The target was the dimerisation/phosphoacceptor domain-containing protein of a bacterial signal transduction histidine kinase.

Target sequence: MATPQTPVTLTPEQVAELNEKLATTRHDINNNLSLIVAAVELLRRKPELAPRMIESISQQPDKIIAQMRAFSAEFEQTLGITKE

Starting minibinder: PRFMRFFRRNLSGPSGKRFIAALAKLAAAEEAAERGDPAGNLSDEEIDEIVDTTFDFQDAVDAQ

Here is the predicted structure of the unmutated complex.
């Protein structure tokens, strides 16, 4: 991961926008994780739900990865970092 | 702000509130089961309601 070669200065507005995006990203990932937790617990209690629960559980990691990538891209764009 | 509008849509909707309650119910049942309390045994009807709530929330999140 590349590091800036010189100090980066952000305006208060840029910092606020990054913080808001970070909070949104954390919330969305928590939603995805909560769905996994619920699906696993339901599966443990009622194994005949397996097809529905496995489908739900399988979808969430890709969504989490996409959320992380979207934040990383905005972070790097704001700081002027080019990822190699 | 876009952030406030997003949270209001996802958290203030009936599916979001029901899902938070469903997660709390699952957590309470797990704690009760760990101490041997019969309250940890959710009925089939309770489990089916939590399933419906979970998928309603998933559908609401996916519609974003």

All structures and outcomes here were computed rather than measured, so every effect on binding is a prediction.

The first mutant carried tyrosine in place of Asp44, in the binder's third helix, and was predicted to be neutral. Neither side chain made steady contact with the target, which probably explained why trading a charge for an aromatic ring mattered so little. Binder Val51 picked up a contact with target Leu49, but the starting design remained the running best.

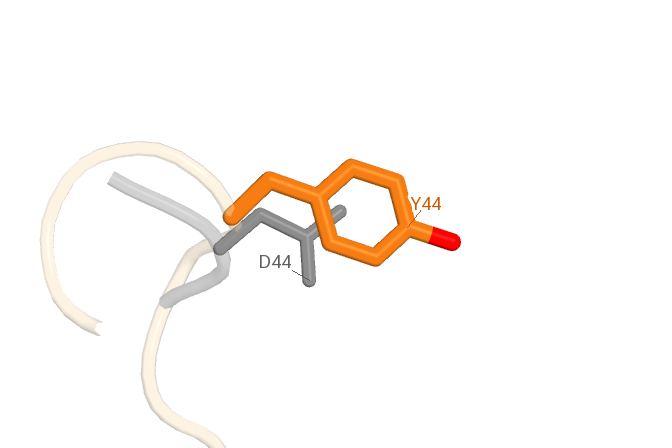
Tyrosine in place of Asp44, with the old side chain gray and the new one orange; target residues, blue in close-ups, were too distant to be drawn. The close-ups each come from a single predicted structure, whose polar contacts are dashed; the discussion ignores those that don't recur across predictions.

Tyrosine in place of Glu30, in the second helix, was disfavored by the calculation. The glutamate had formed a salt bridge with target Arg45 while lying near the like charge of target Glu41. The mutant could not be placed reliably on the target, so it was only an inference that losing the ion pair outweighed any relief from repulsion.

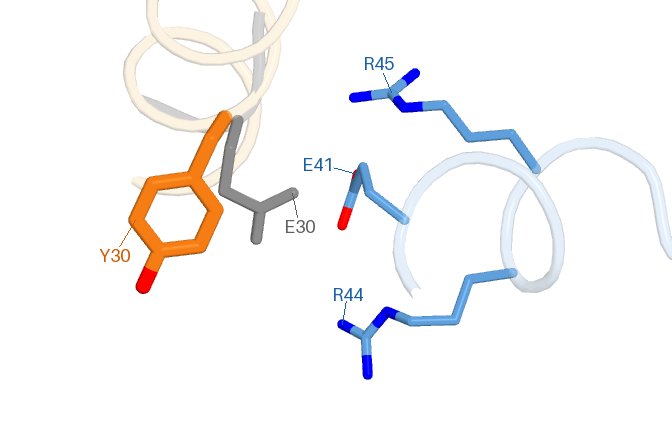
Tyrosine in place of Glu30, laid onto the earlier design's pose, with target Glu41, Arg44 and Arg45.

With tryptophan in place of Gln58, in the third helix, the design came out behind in the prediction. Glutamine had rested against target Leu35 and hydrogen-bonded to target Ser56. The bulky indole may have been unable to do both jobs, although the mutant's binding mode was too uncertain to show this.

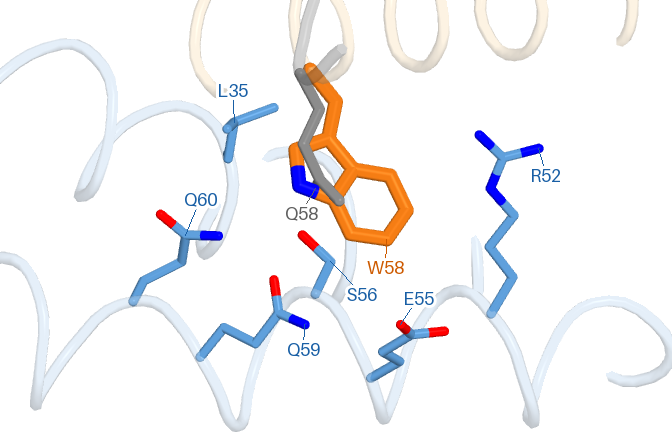
Tryptophan in place of Gln58, with target Leu35, Arg52, Glu55, Ser56, Gln59 and Gln60.

Leucine in place of the neighboring Phe57 gave a poorer predicted binder. The phenyl ring had lain across target Asn31 and Leu35, a surface that the smaller, branched leucine would plausibly cover less well. Again, no dependable arrangement of the complex emerged.

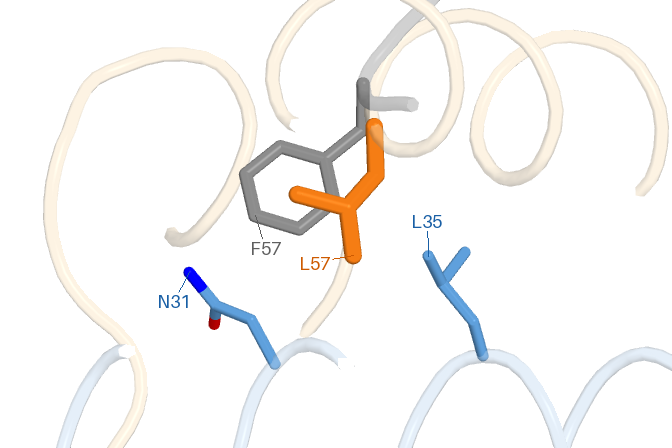
Leucine in place of Phe57, with target Asn31 and Leu35.

Tyrosine in place of Thr54, also in the third helix, produced a large predicted gain. Threonine had only grazed target Leu35, Ala38 and Leu42. Tyrosine packed against all three, reached target Ala39, Met53 and Ser56, and formed hydrogen bonds to Ser56 and the backbone of Leu35. The small alanines apparently left room for a ring among the larger hydrophobic side chains, with polar partners available for its hydroxyl. Binder Val51 also gained a contact with target Leu49. This mutant became the running best.

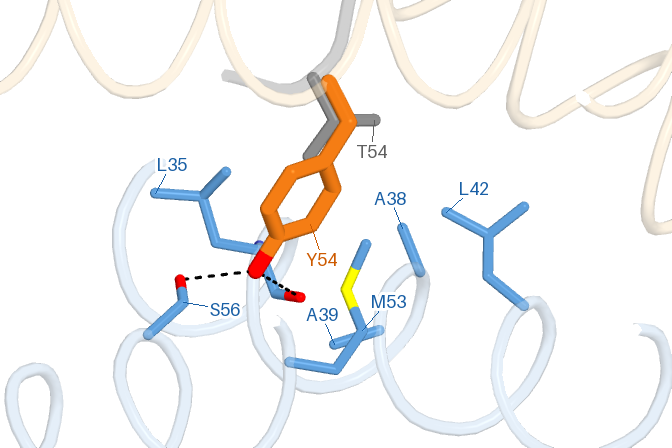
Tyrosine in place of Thr54, with target Leu35, Ala38, Ala39, Leu42, Met53 and Ser56.

On that background, glycine in place of Ala39, in a binder loop, left the prediction about level. Neither residue engaged the target steadily, so the missing methyl group presumably cost little. Binder Leu26 shifted its contact from target Glu41 to Leu42, and the edit was not kept.

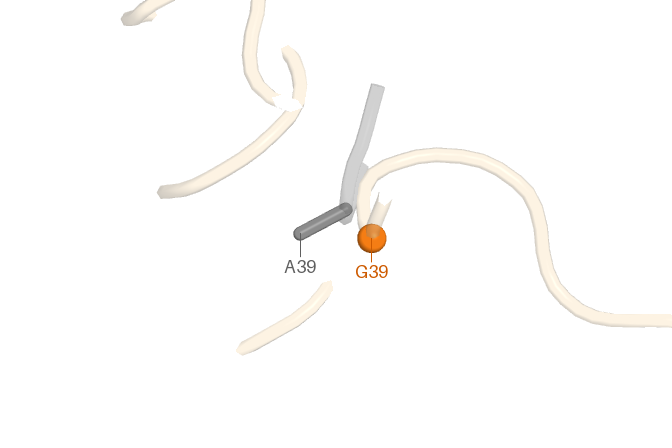
Glycine in place of binder Ala39, with no target residue near enough to be drawn.

The next mutant, with phenylalanine in place of Leu23 in the second helix, came out far ahead in the prediction. Leucine had contacted target Ala38, whereas the ring spanned both Ala38 and Leu42, probably covering more of the hydrophobic patch used by binder Tyr54. The binder's first helix gained contacts too, Phe3 with target Glu41 and Phe6 with target Leu33 and Ser34. Meanwhile, binder Phe19, Ile47 and Ile50 lost their respective contacts with target Leu35, Lys46 and Leu42, so part of the benefit may have come from a resettling of the whole binder. Phe23 joined Tyr54 in the running best.

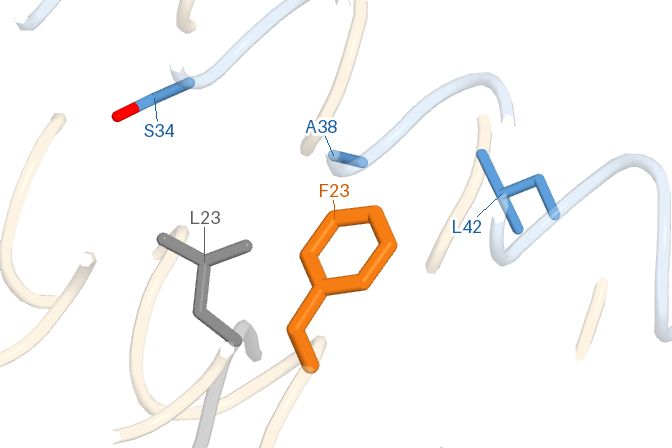
Phenylalanine in place of Leu23, with target Ser34, Ala38 and Leu42.

Valine in place of Tyr54 was predicted to be strongly deleterious. Of the tyrosine's partners, valine retained only target Leu42, and both hydrogen bonds disappeared. Binder Phe3, Phe7 and Asn10 also lost contacts, while Phe23, Ile47 and Ile50 gained some. Valine resembles the original threonine in size and shape, which suggested that hydrophobic character without reach was insufficient here.

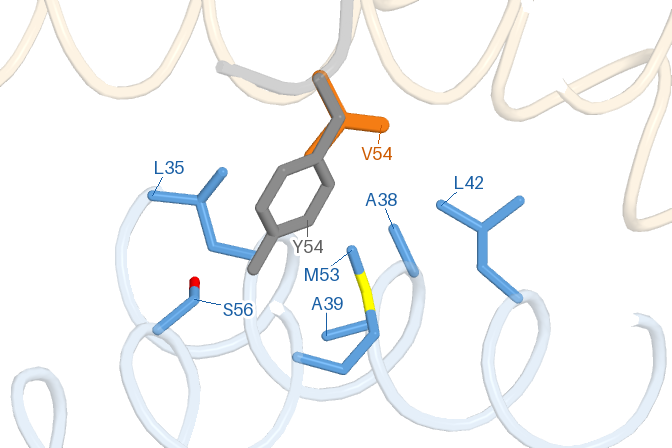
Valine in place of Tyr54, with target Leu35, Ala38, Ala39, Leu42, Met53 and Ser56.

Leucine in place of Val61, near the end of the third helix, was neither favored nor disfavored by the calculation. The longer side chain kept the contact with target Asn31 and added target Leu35. Elsewhere, a backbone hydrogen bond appeared between binder Asn10 and target His27, as did a salt bridge between binder Asp44 and target Lys46. These additions did not explain the flat result, and valine stayed.

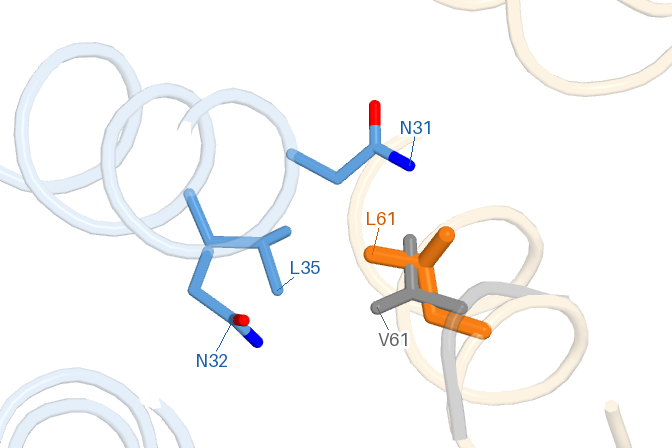
Leucine in place of Val61, with target Asn31, Asn32 and Leu35.

Earlier in the same helix, leucine in place of Ile47 brought no clear predicted gain or loss. Isoleucine had only brushed target Arg45 and Lys46, while leucine settled against both. Packing against such flexible, charged side chains may have been worth little, and the edit was not carried forward.

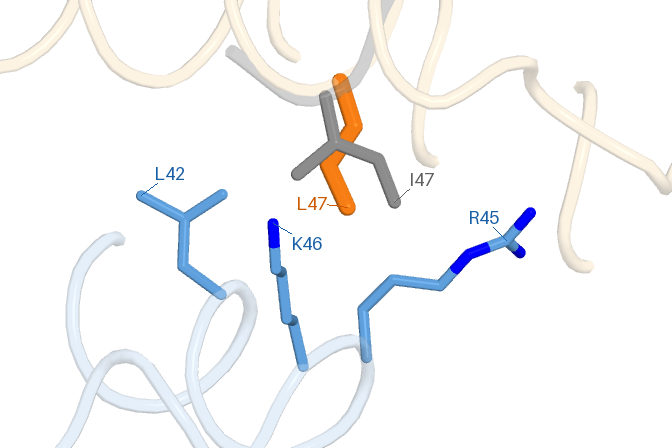
Leucine in place of Ile47, with target Leu42, Arg45 and Lys46.

Leucine in place of Phe57, this time alongside Phe23 and Tyr54, came out behind the running best in the prediction. Leucine held on to target Leu35 but no longer reached Asn31. Despite a few new contacts elsewhere, binder Phe23 lost its packing with target Ala38 and Leu42, and binder Phe19 parted from target Ser34. Since the edit was a predicted loss on both backgrounds, the broad ring seemed to help seat the binder.

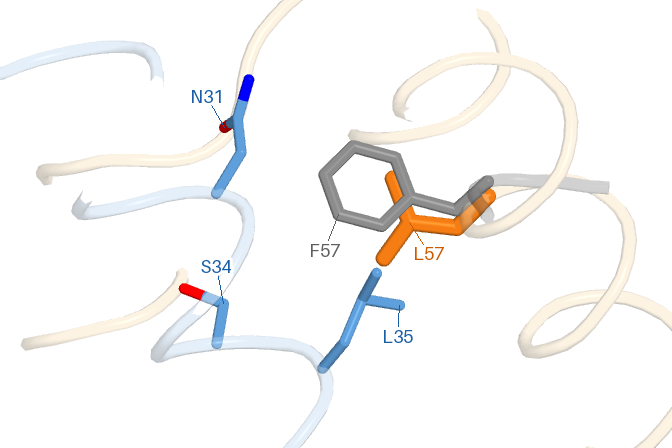
Leucine in place of Phe57, with target Asn31, Ser34 and Leu35.

Serine in place of Phe23 made a far poorer predicted binder. Where the ring had covered target Ala38 and Leu42, serine scarcely reached Ala38. Binder Leu26 and Ile50 came into contact with target Leu42, but Phe6, Phe7 and Asn10 in the first helix all lost interactions. The order at this position, phenylalanine over leucine and over serine, fitted a need for a large nonpolar surface.

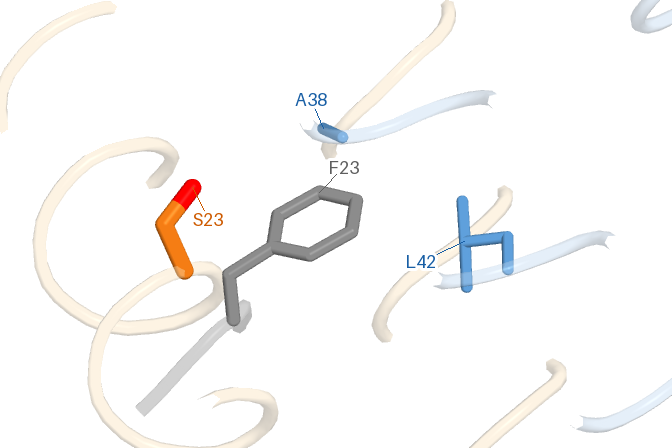
Serine in place of Phe23, with target Ala38 and Leu42.

Leucine in place of Ser12, in the loop after the first helix, was predicted to be deleterious. The serine had hydrogen-bonded to target His27. Leucine, whose side chain cannot make that bond, only skimmed target His27 and Asn31, and binder Leu11 lost its contact with target Ser34. A small polar residue appeared to suit this polar edge of the site better.

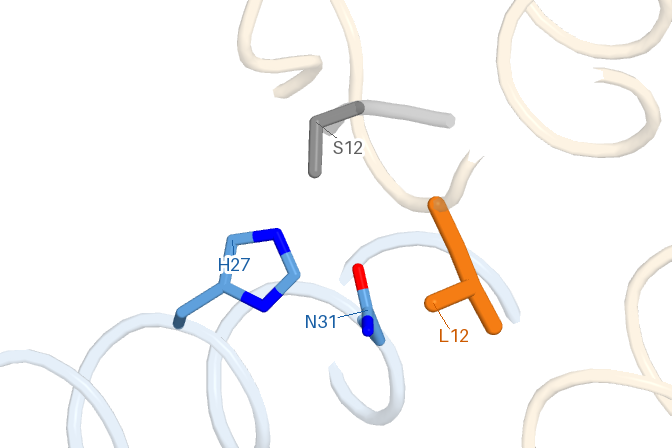
Leucine in place of Ser12, with the old binder laid onto the new pose beside target His27 and Asn31.

Methionine in place of Phe7, in the first helix, was disfavored by the calculation. Phenylalanine had lain against target Ser34, Val37 and Ala38, while methionine made only glancing contact with Ser34. Although also hydrophobic, the narrow, flexible chain probably could not cover this stretch of helix as a flat ring did.

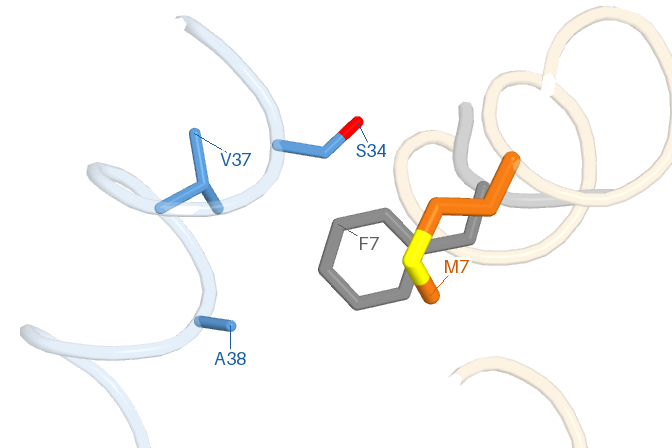
Methionine in place of Phe7, with target Ser34, Val37 and Ala38.

Methionine in place of the adjacent Phe6 led to a large predicted loss. The ring's packing against target Asn30, Leu33 and Ser34 dwindled to a faint touch on Asn30. Binder Phe7 also lost target Val37, and binder Leu11 lost target Ser34, while new contacts formed farther along the target at Leu42, Arg45 and Lys46. The pattern suggested that Phe6 helped hold the first helix and its following loop against the target.

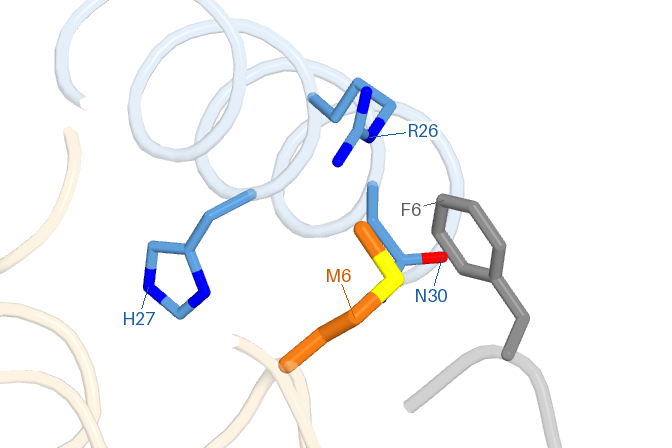
Methionine in place of Phe6, with the old binder laid onto the new pose beside target Arg26, His27 and Asn30.

Tryptophan in place of Phe3, near the start of the first helix, was predicted to be neutral. It preserved the contact with target Glu41 and added one with target Val37. Either aromatic ring seemed adequate here, and phenylalanine was retained.

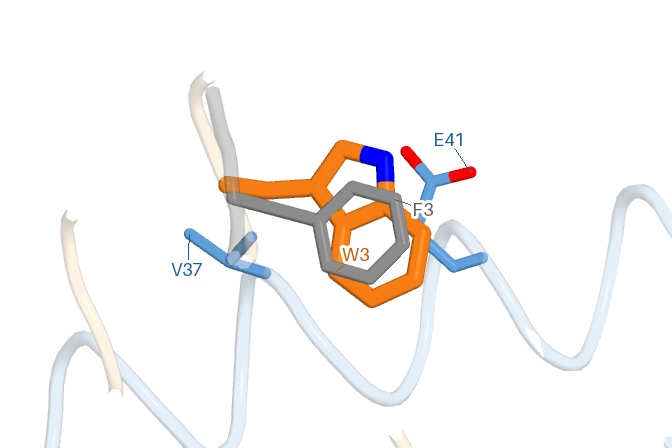
Tryptophan in place of Phe3, with target Val37 and Glu41.

The best design overall carried two edits, phenylalanine in place of Leu23 and tyrosine in place of Thr54. It was a far better predicted binder than the start, and its interface was modelled with confidence.

Final sequence: PRFMRFFRRNLSGPSGKRFIAAFAKLAAAEEAAERGDPAGNLSDEEIDEIVDTYFDFQDAVDAQ

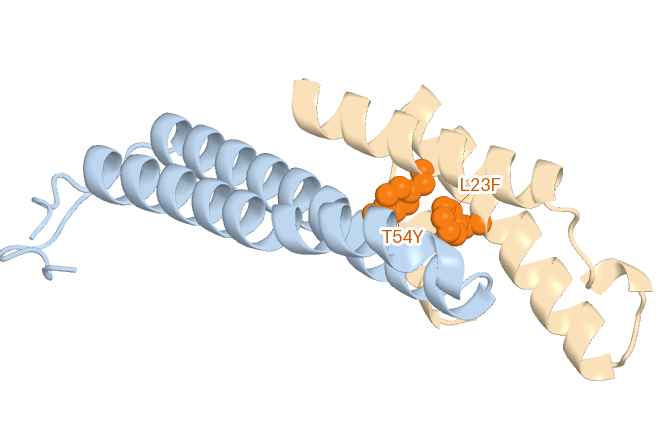
The whole final complex, with the target pale blue, the binder pale orange and the changed side chains, Phe23 and Tyr54, as orange spheres.

Taken together, the predictions favored aromatic coverage of the target's hydrophobic patch around Leu35, Ala38, Ala39, Leu42 and Met53. Binder position 54 did best with tyrosine, which combined broad packing with hydrogen bonds to target Ser56 and the Leu35 backbone, and position 23 did best with phenylalanine. Around this center, the calculation preferred phenylalanine to methionine at binder positions 6 and 7, most strongly at 6, and to leucine at 57.

At the polar margins, it favored keeping binder Ser12 and Gln58, the hydrogen-bond partners of target His27 and Ser56. Binder Glu30 was also preferred to tyrosine, though it was tested only in the starting design and its salt bridge was absent from the final model. The changes to avoid were shrinking the central rings, exchanging the flanking rings for aliphatic or flexible chains, and putting bulky, less polar residues in place of the polar contacts. Edits away from the interface, at binder positions 39 and 44, and extra peripheral packing at 3, 47 and 61 brought no predicted gain.